The target is the MOSC domain-containing protein from Eubacteriales.

Target sequence: MWIVQGISKKKDDVWKNHQEIFLQTSKDENISLITSKGYDSLTQDIIKGFCHFKFKANFVIKGIDLEKITINTLLTIGDAVIKITEIEKKCHQQCPAFTKNHSCTLGQQIFFGKVVQEGLVKKGAKVNI

Starting minibinder sequence: NPPDEEEKEELIRQILEILKEILGIDNEERIKEYYEILAEMDIEELKEMLEYVKKARAAQQAQ

The predicted pose of the binder on its target:
């Protein structure tokens, strides 16, 4: 079962955690999503690249099966619908992570979409395709 | 605001100097690409990255 584990959005130039947000089609054109596994990697990886410091997630999704997500998938999240526009953020080939015999896997846990149906999304809400 | 920009530029300068050292970078085009990426980051992100690259340099020198 896929569940919204975390919600964050930039407010007053600061990223803040929220219990809920209302997604709008005219304003939420580039929603960032990450799996719970990817979220743990952001904070726990010993070897870090630019994404570890730059990437911010609007939604952390627990339990999601990424094999079922493709570009143009319609993702129902709470009362809203997001159309997936990008899957897998590619690591920069010249990323500063020490990459001798190490591949960055963080990007495989990141995906993006745009809101196509407005709605309220609460922490703990179900996520479906 | 010049003071915030001055702090940000100093952070970027320090990060770039360390990255050049630990990765062996001497290519101006590569350095410019890294600068552009770092310039998109805010001061808190840059401070966090500076702490990281300092630790990475120290670990490399201990080998």
């Amino acid at each position: 079962m896929w569940i919204v584990q975390g919600i964050s959005k930039k407010k007053d130039d600061v990223w803040k955690n929220h219990q809920e947000i209302f997604l709008q089609t005219s304003k939420d054109e580039n929603i960032s999503l990450i799996t719970s596994k990817g979220y743990d990697s952001l904070t726990q990886d010993i070897i870090k690249g630019f994404c570890h410091f730059k990437f911010k997630a609007n939604f952390v999704i627990k339990g999601i099966d990424l094999e079922k997500i493709t570009i143009n998938t319609l993702l129902t999240i709470g009362d809203a619908v997001i159309k997936i526009t990008e899957i897998e953020k590619k690591c920069h080939q010249q990323c500063p992570a020490f990459t001798k015999n190490h591949s960055c896997t963080l990007g495989q846990q990141i995906f993006f979409g745009k809101v196509v149906q407005e709605g309220l999304v609460k922490k703990g809400a179900k996520v479906n395709i | 605001n010049p003071p915030d920009e001055e702090e940000k530029e100093e952070l970027i300068r320090q990060i770039l100097e360390i990255l050049k050292e630990i990765l062996g970078i001497d290519n101006e085009e590569r350095i410019k690409e890294y600068y552009e990426i770092l310039a998109e980051m805010d001061i808190e992100e840059l401070k966090e990255m500076l702490e990281y690259v300092k630790k990475a340099r120290a670990a490399q020198q201990a080998q």

All structures and binding effects here are computed, and would need experiments to confirm them.

Round 1 makes two binder substitutions, p.Glu40Ile and p.Glu48Leu. Glu40 forms a salt bridge with target Lys54, and Glu48 rests against target Phe53. The variant is predicted to perform worse than the starting design, which remains the reference, the best design so far. It cannot be placed reliably on the target; losing two acids near a lysine may be the cost.

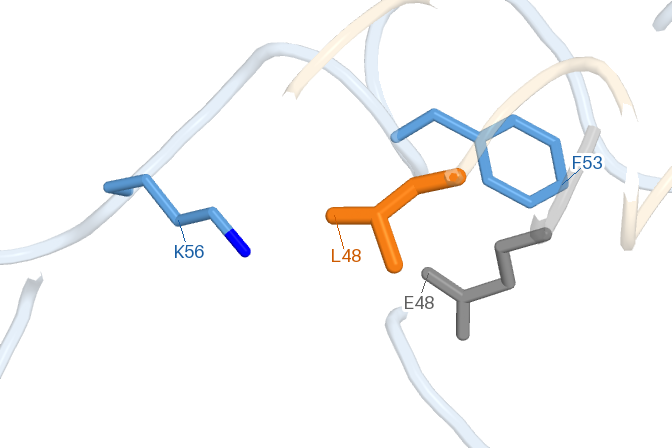
The p.Glu48Leu substitution near target Phe53 and Lys56, with the old side chain gray, the new one orange and target residues blue. Dashes in these pictures mark polar contacts in a single prediction; the text follows the consensus of the predictions, so the two can differ.

Round 2 combines p.Glu33Lys and p.Tyr52Met. Glu33 grazes target Gln94, while Tyr52 lies against target Lys48 and Phe53 and hydrogen-bonds to the Lys48 backbone. The predicted consequence is weakened binding. The new contacts are uncertain, but methionine lacks tyrosine's ring and hydroxyl, which may matter.

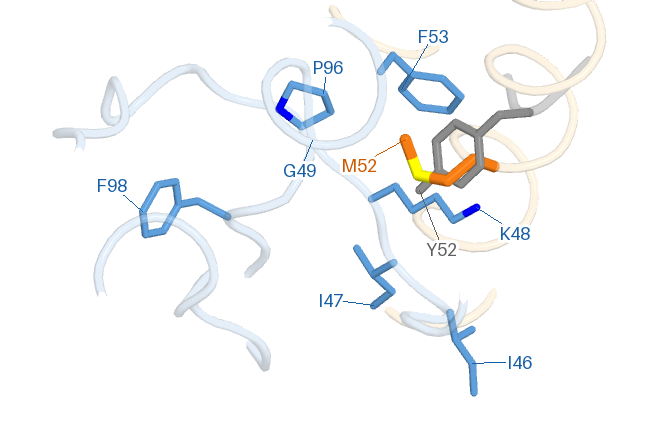
The p.Tyr52Met substitution near target Lys48 and Phe53.

Round 3 tries p.Glu40Asp, at the bridge to target Lys54, and p.Met49Asp, where methionine touches target Phe50 and Phe53. Carrying both, the binder is expected to be weaker than the reference. No dependable complex emerges. Burying a carboxylate against two aromatic rings is a plausible penalty.

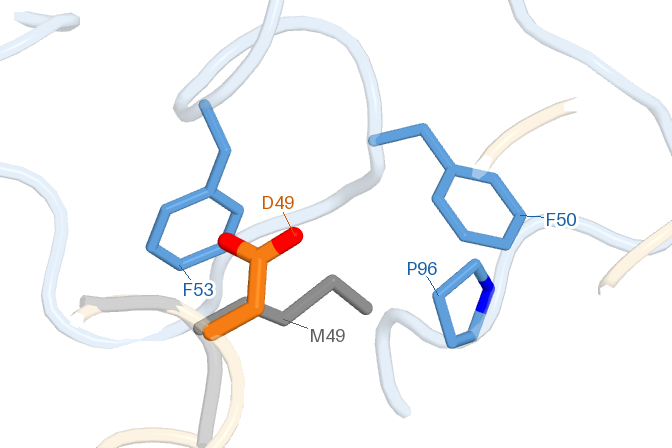
The p.Met49Asp substitution, overlaid on the earlier design's pose, near target Phe50, Phe53 and Pro96.

Round 4 introduces p.Leu23Lys, p.Val53Leu and p.Ala56Phe. Leu23, in helix 1, touches target Pro96; the other two, in helix 3, make no lasting contact. With these substitutions, the binder is predicted to bind better, and it becomes the reference. Lys23 hydrogen-bonds to the backbone of target Phe98, although binder Arg30 loses its hydrogen bond to target Gln94. Binder Leu53 and Phe56 gain no steady contact, so lysine's long polar reach is an attractive but unisolated explanation.

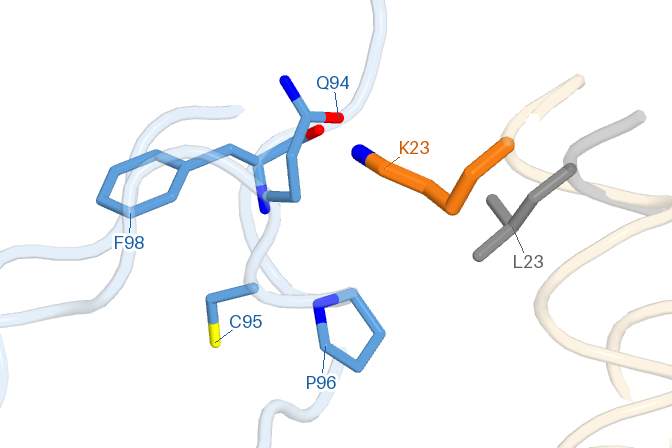
The p.Leu23Lys substitution near target Gln94, Cys95, Pro96 and Phe98.

Round 5 pairs p.Lys23Met, at that new backbone bond, with p.Met41Glu, at a loop residue touching target Lys54. The variant is computed to perform far worse than the reference. Its placement is unresolved, but methionine cannot donate lysine's hydrogen bond, and position 41 may suit a nonpolar residue.

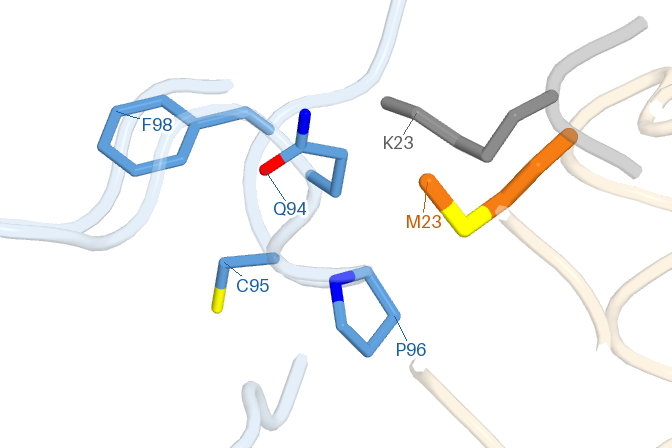
The p.Lys23Met substitution near target Cys95, Pro96 and Phe98.

Round 6 makes p.Tyr52Phe and p.Phe56Tyr. Tyr52 contacts target Lys48 and Phe53, whereas binder Phe56 has no regular partner. The modelled consequence is weakened binding, with no trustworthy arrangement to inspect. Phenylalanine keeps the ring at 52, which suggests that the hydroxyl's bond to the target backbone contributes.

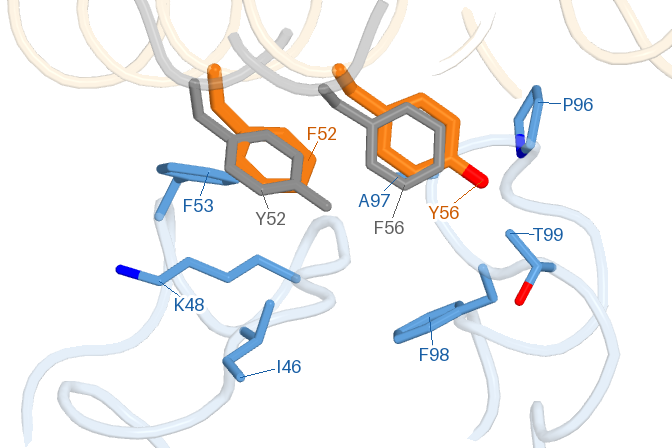
The p.Tyr52Phe and p.Phe56Tyr substitutions near target Lys48, Phe53, Phe98 and Thr99.

Round 7 brings p.Arg13Gln, p.Arg30Val and p.Met41Phe. Arg13 has no stable contact, Arg30 touches target Gln94, and Met41 touches target Lys54. Carrying all three, the binder is predicted to be stronger and becomes the reference. Val30 still meets target Gln94, and Phe41 reaches target Phe50 as well as Lys54, perhaps extending the hydrophobic patch. Binder Glu33 now touches and hydrogen-bonds to target His92, while binder Glu40 trades its salt bridge to target Lys54 for a hydrogen bond through its own backbone.

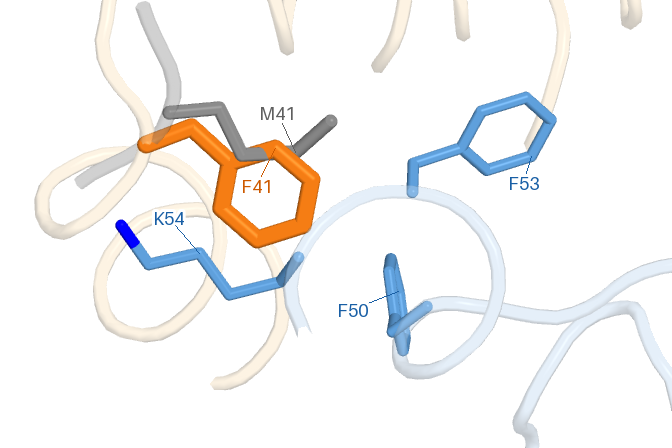
The p.Met41Phe substitution near target Phe50, Phe53 and Lys54.

Round 8 tests p.Leu19Glu, p.Glu33Ser and p.Glu48His. Leu19 sits against target Phe50 and Pro96, Glu33 bonds to target His92, and Glu48 touches target Phe53. If these are made, the binder is expected to bind worse. His48 keeps its contact, but Glu19 only skims target Pro96, and Ser33 only brushes target Gln94. Binder Lys23 and Tyr34 lose bonds to the target backbone, and Leu38 leaves target Phe50. Charge at a nonpolar site may unsettle the neighbouring contacts.

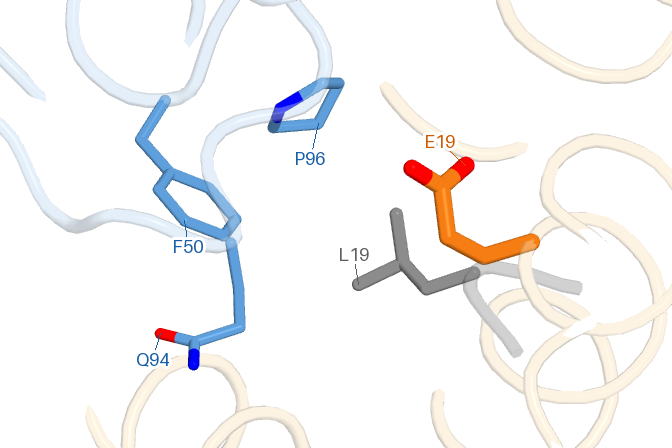
The p.Leu19Glu substitution near target Phe50, Gln94 and Pro96.

Round 9 combines p.Glu40Lys, p.Glu45Arg and p.Tyr52Phe. Target Lys54 engages the backbone of Glu40 and the charge of Glu45, and Tyr52 bonds to target Lys48. The variant is predicted to perform far worse than the reference. Its geometry is uncertain, but positive charges beside a lysine probably repel it, and the tyrosine hydroxyl is again missing.

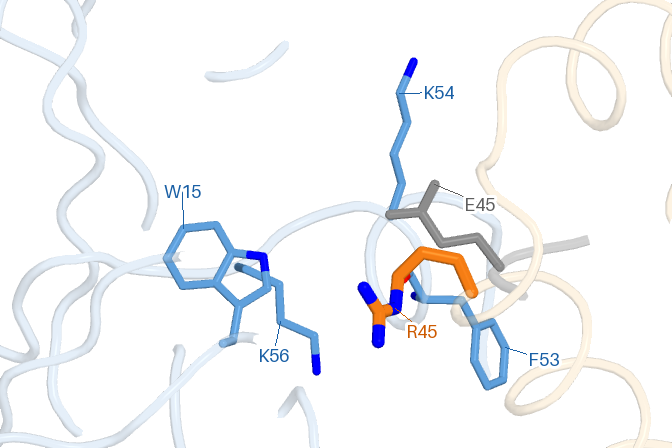
The p.Glu45Arg substitution near target Trp15, Phe53, Lys54 and Lys56.

Round 10 shortens two side chains with p.Ile25Val and p.Glu40Asp. Ile25, in a loop, grazes target Gln94, and the Glu40 backbone bonds to target Lys54. The computed consequence is strengthened binding, and both substitutions enter the reference. Both contacts persist, so neither explains the gain, but binder Glu45 adds a salt bridge to target Lys56, which may help. Tolerance of Asp40 here also points to p.Met49Asp as the likelier problem in round 3.

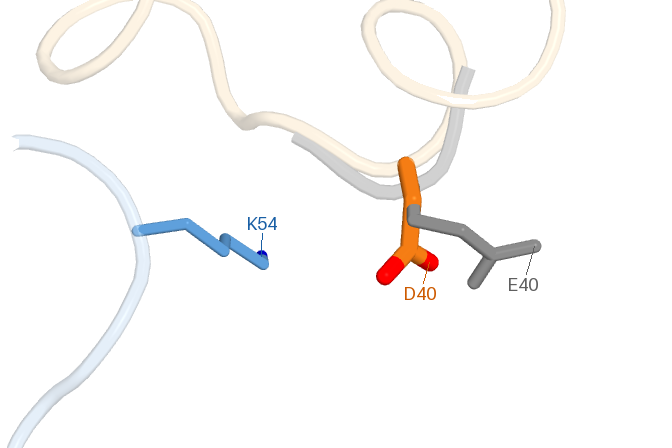
The p.Glu40Asp substitution near target Lys54.

Round 11 makes p.Ile15Ser, at a position without steady contact, and p.Glu48Asp, against target Phe53. Carrying these, the binder is predicted to be about as strong as the reference, which is kept. Asp48 still touches that ring, so a shorter acid seems sufficient. A new salt bridge from binder Asp40 to target Lys54 brings no evident net benefit.

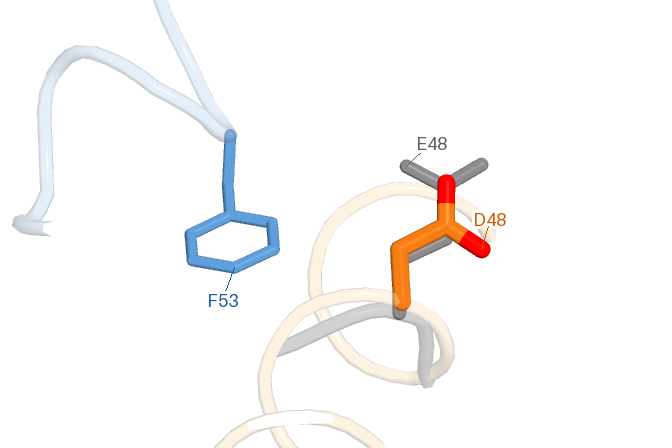
The p.Glu48Asp substitution near target Phe53.

Round 12 introduces p.Leu19Phe, p.Ile37Phe and p.Glu45Ser. Leu19 and Ile37 both touch target Phe50, along with target Pro96 and His92 respectively; Glu45 bridges target Lys54 and Lys56. With these changes, the binder is expected to bind far worse. No reliable fit is found. Two larger rings may crowd target Phe50, and serine cannot form salt bridges.

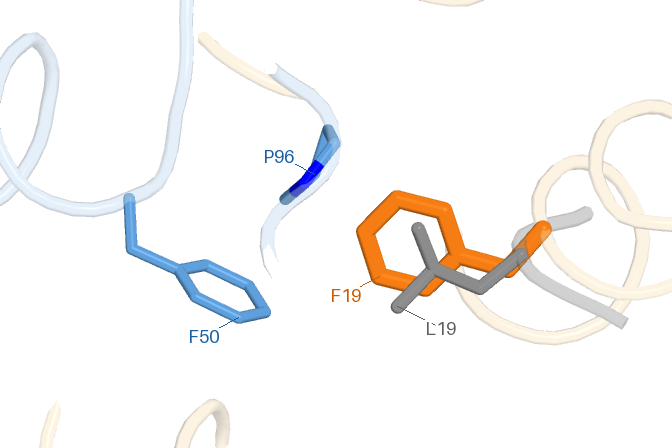
The p.Leu19Phe substitution near target Phe50 and Pro96.

Round 13 tries p.Lys23Met, p.Phe41Asp and p.Asp42Tyr. Lys23 now touches target Gln94 and bonds to the backbones of target Cys95 and Phe98. Phe41 meets target Phe50 and Lys54, and Asp42 skims target Lys10 and Lys54. The variant is modelled to perform far worse than the reference. Met23 lies against target Gln94, Pro96 and Thr99, Tyr42 hydrogen-bonds to target Lys10, and Asp40 and Asp41 replace Glu45 in bridging target Lys54. These gains apparently cannot offset the lost backbone bonds and the loss of contact with target Phe50 at binder positions 38 and 41.

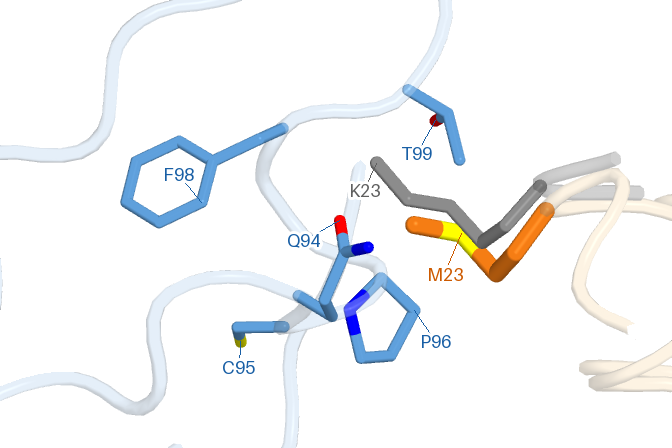
The p.Lys23Met substitution near target Gln94, Cys95, Pro96, Phe98 and Thr99.

Round 14 makes p.Lys23Gln, p.Leu38Val and p.Phe41Met. Lys23 holds the target loop's backbone, while Leu38 and Phe41 share target Phe50. The predicted consequence is weakened binding. Gln23 bonds to the backbone of target Gln94 instead, Val38 keeps its contact, and Met41 touches only target Lys54, which switches its salt bridge from binder Glu45 to Asp40. The altered hold on the loop and the missing ring may both contribute.

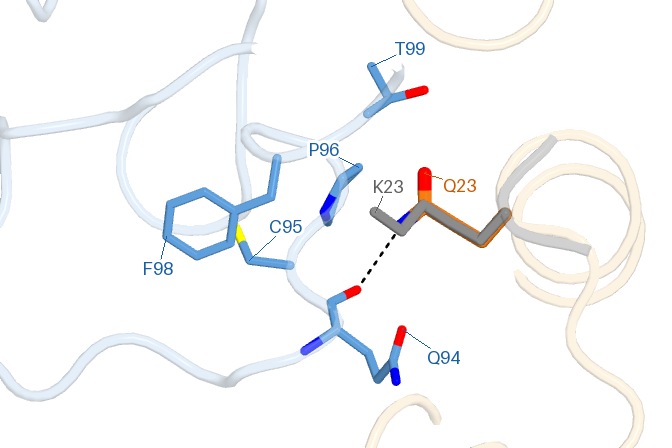
The p.Lys23Gln substitution near target Gln94, Cys95, Pro96 and Phe98.

Round 15 combines p.Leu19Trp, p.Asp42Pro and p.Tyr52Leu. Leu19 touches target Phe50 and Pro96, Asp42 brushes target Lys10 and Lys54, and Tyr52 engages target Lys48 and Phe53. Carrying these, the binder is expected to be far weaker than the reference. Without a credible complex, the candidate causes are tryptophan's bulk, proline's constraint on the loop and the lost tyrosine.

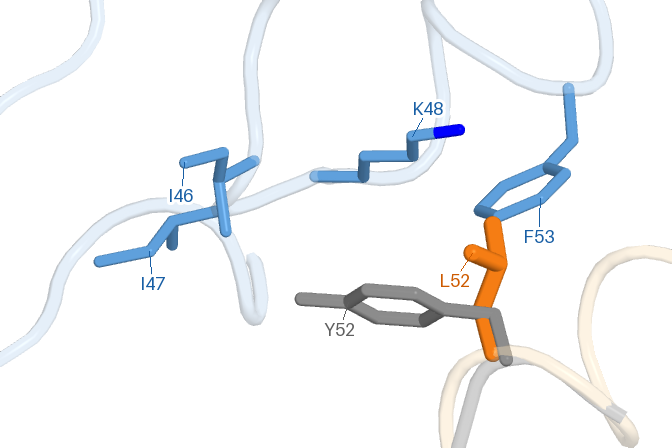
The p.Tyr52Leu substitution, overlaid on the earlier design's pose, near target Lys48 and Phe53.

Round 16 changes two partners of target Phe50 with p.Leu38Ser and p.Phe41Trp. If both are made, the binder is predicted to bind far worse. Trp41 still meets target Phe50 and Lys54, but Ser38 makes no lasting contact. Binder Tyr34 loses target His92 and its bond to target Gln94, and Glu45 loses its bridge to target Lys56. Serine may leave a cavity, although the larger tryptophan could also displace its neighbours.

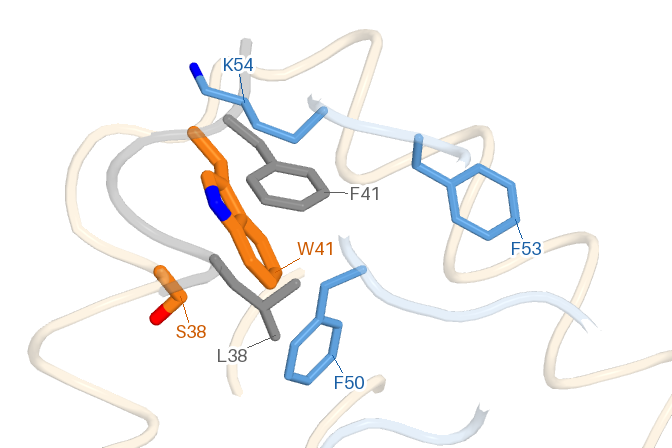
The p.Phe41Trp and p.Leu38Ser substitutions near target Phe50, Phe53 and Lys54.

Round 17 pairs p.Lys47Glu, at a position with no regular target partner, with p.Glu48Asp, beside target Phe53. The variant is computed to perform on par with the reference, which stays. Glu47 gains no contact and Asp48 keeps the existing one, consistent with round 11.

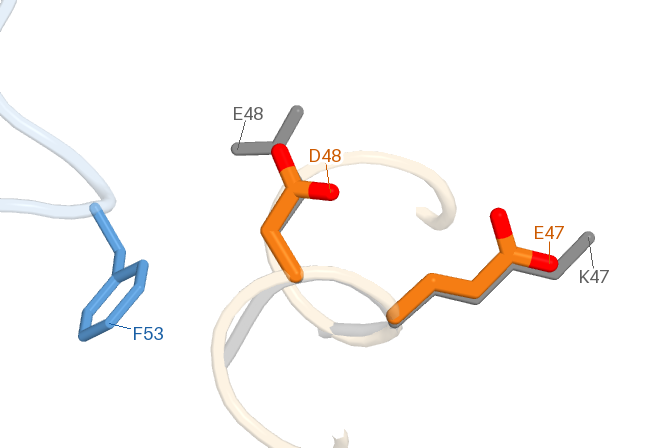
The p.Glu48Asp and p.Lys47Glu substitutions with target Phe53.

The best design overall comes from round 10 and is predicted to bind far better than the start, with a confidently modelled interface. It carries p.Arg13Gln, p.Leu23Lys, p.Ile25Val, p.Arg30Val, p.Glu40Asp, p.Met41Phe, p.Val53Leu and p.Ala56Phe.

Final sequence: NPPDEEEKEELIQQILEILKEIKGVDNEEVIKEYYEILADFDIEELKEMLEYLKKFRAAQQAQ

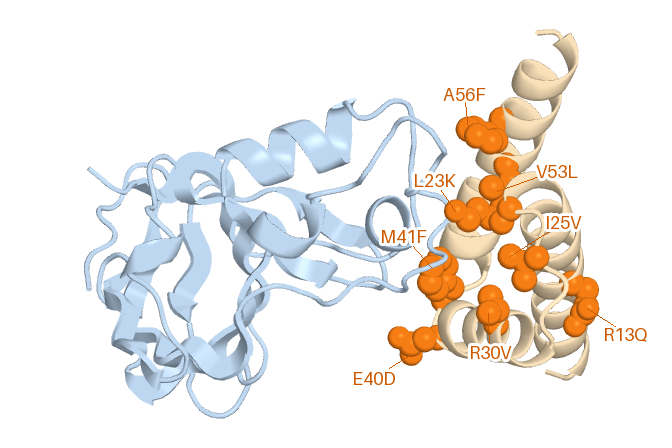
The final complex, with the target pale blue, the binder pale orange and side chains that differ from the start as orange spheres.

The predictions favor a binder that surrounds target Phe50 with closely fitted hydrophobic side chains: Leu19, Tyr34, Ile37, Leu38, Phe41 and Met49. Around that patch, they favor hydrogen bonds to the target backbone from binder Lys23, Tyr34 and Tyr52, and one from Glu33 to target His92. Acids suit binder positions 40 and 45, near target Lys54 and Lys56, and either acid serves at 48. Because the substitutions come in groups, each individual preference is an inference. On that basis, avoid charge or much smaller polar residues in the hydrophobic patch, extra bulk at 19 and 37, positive charge at 40 and 45, and replacing Lys23 or Tyr52.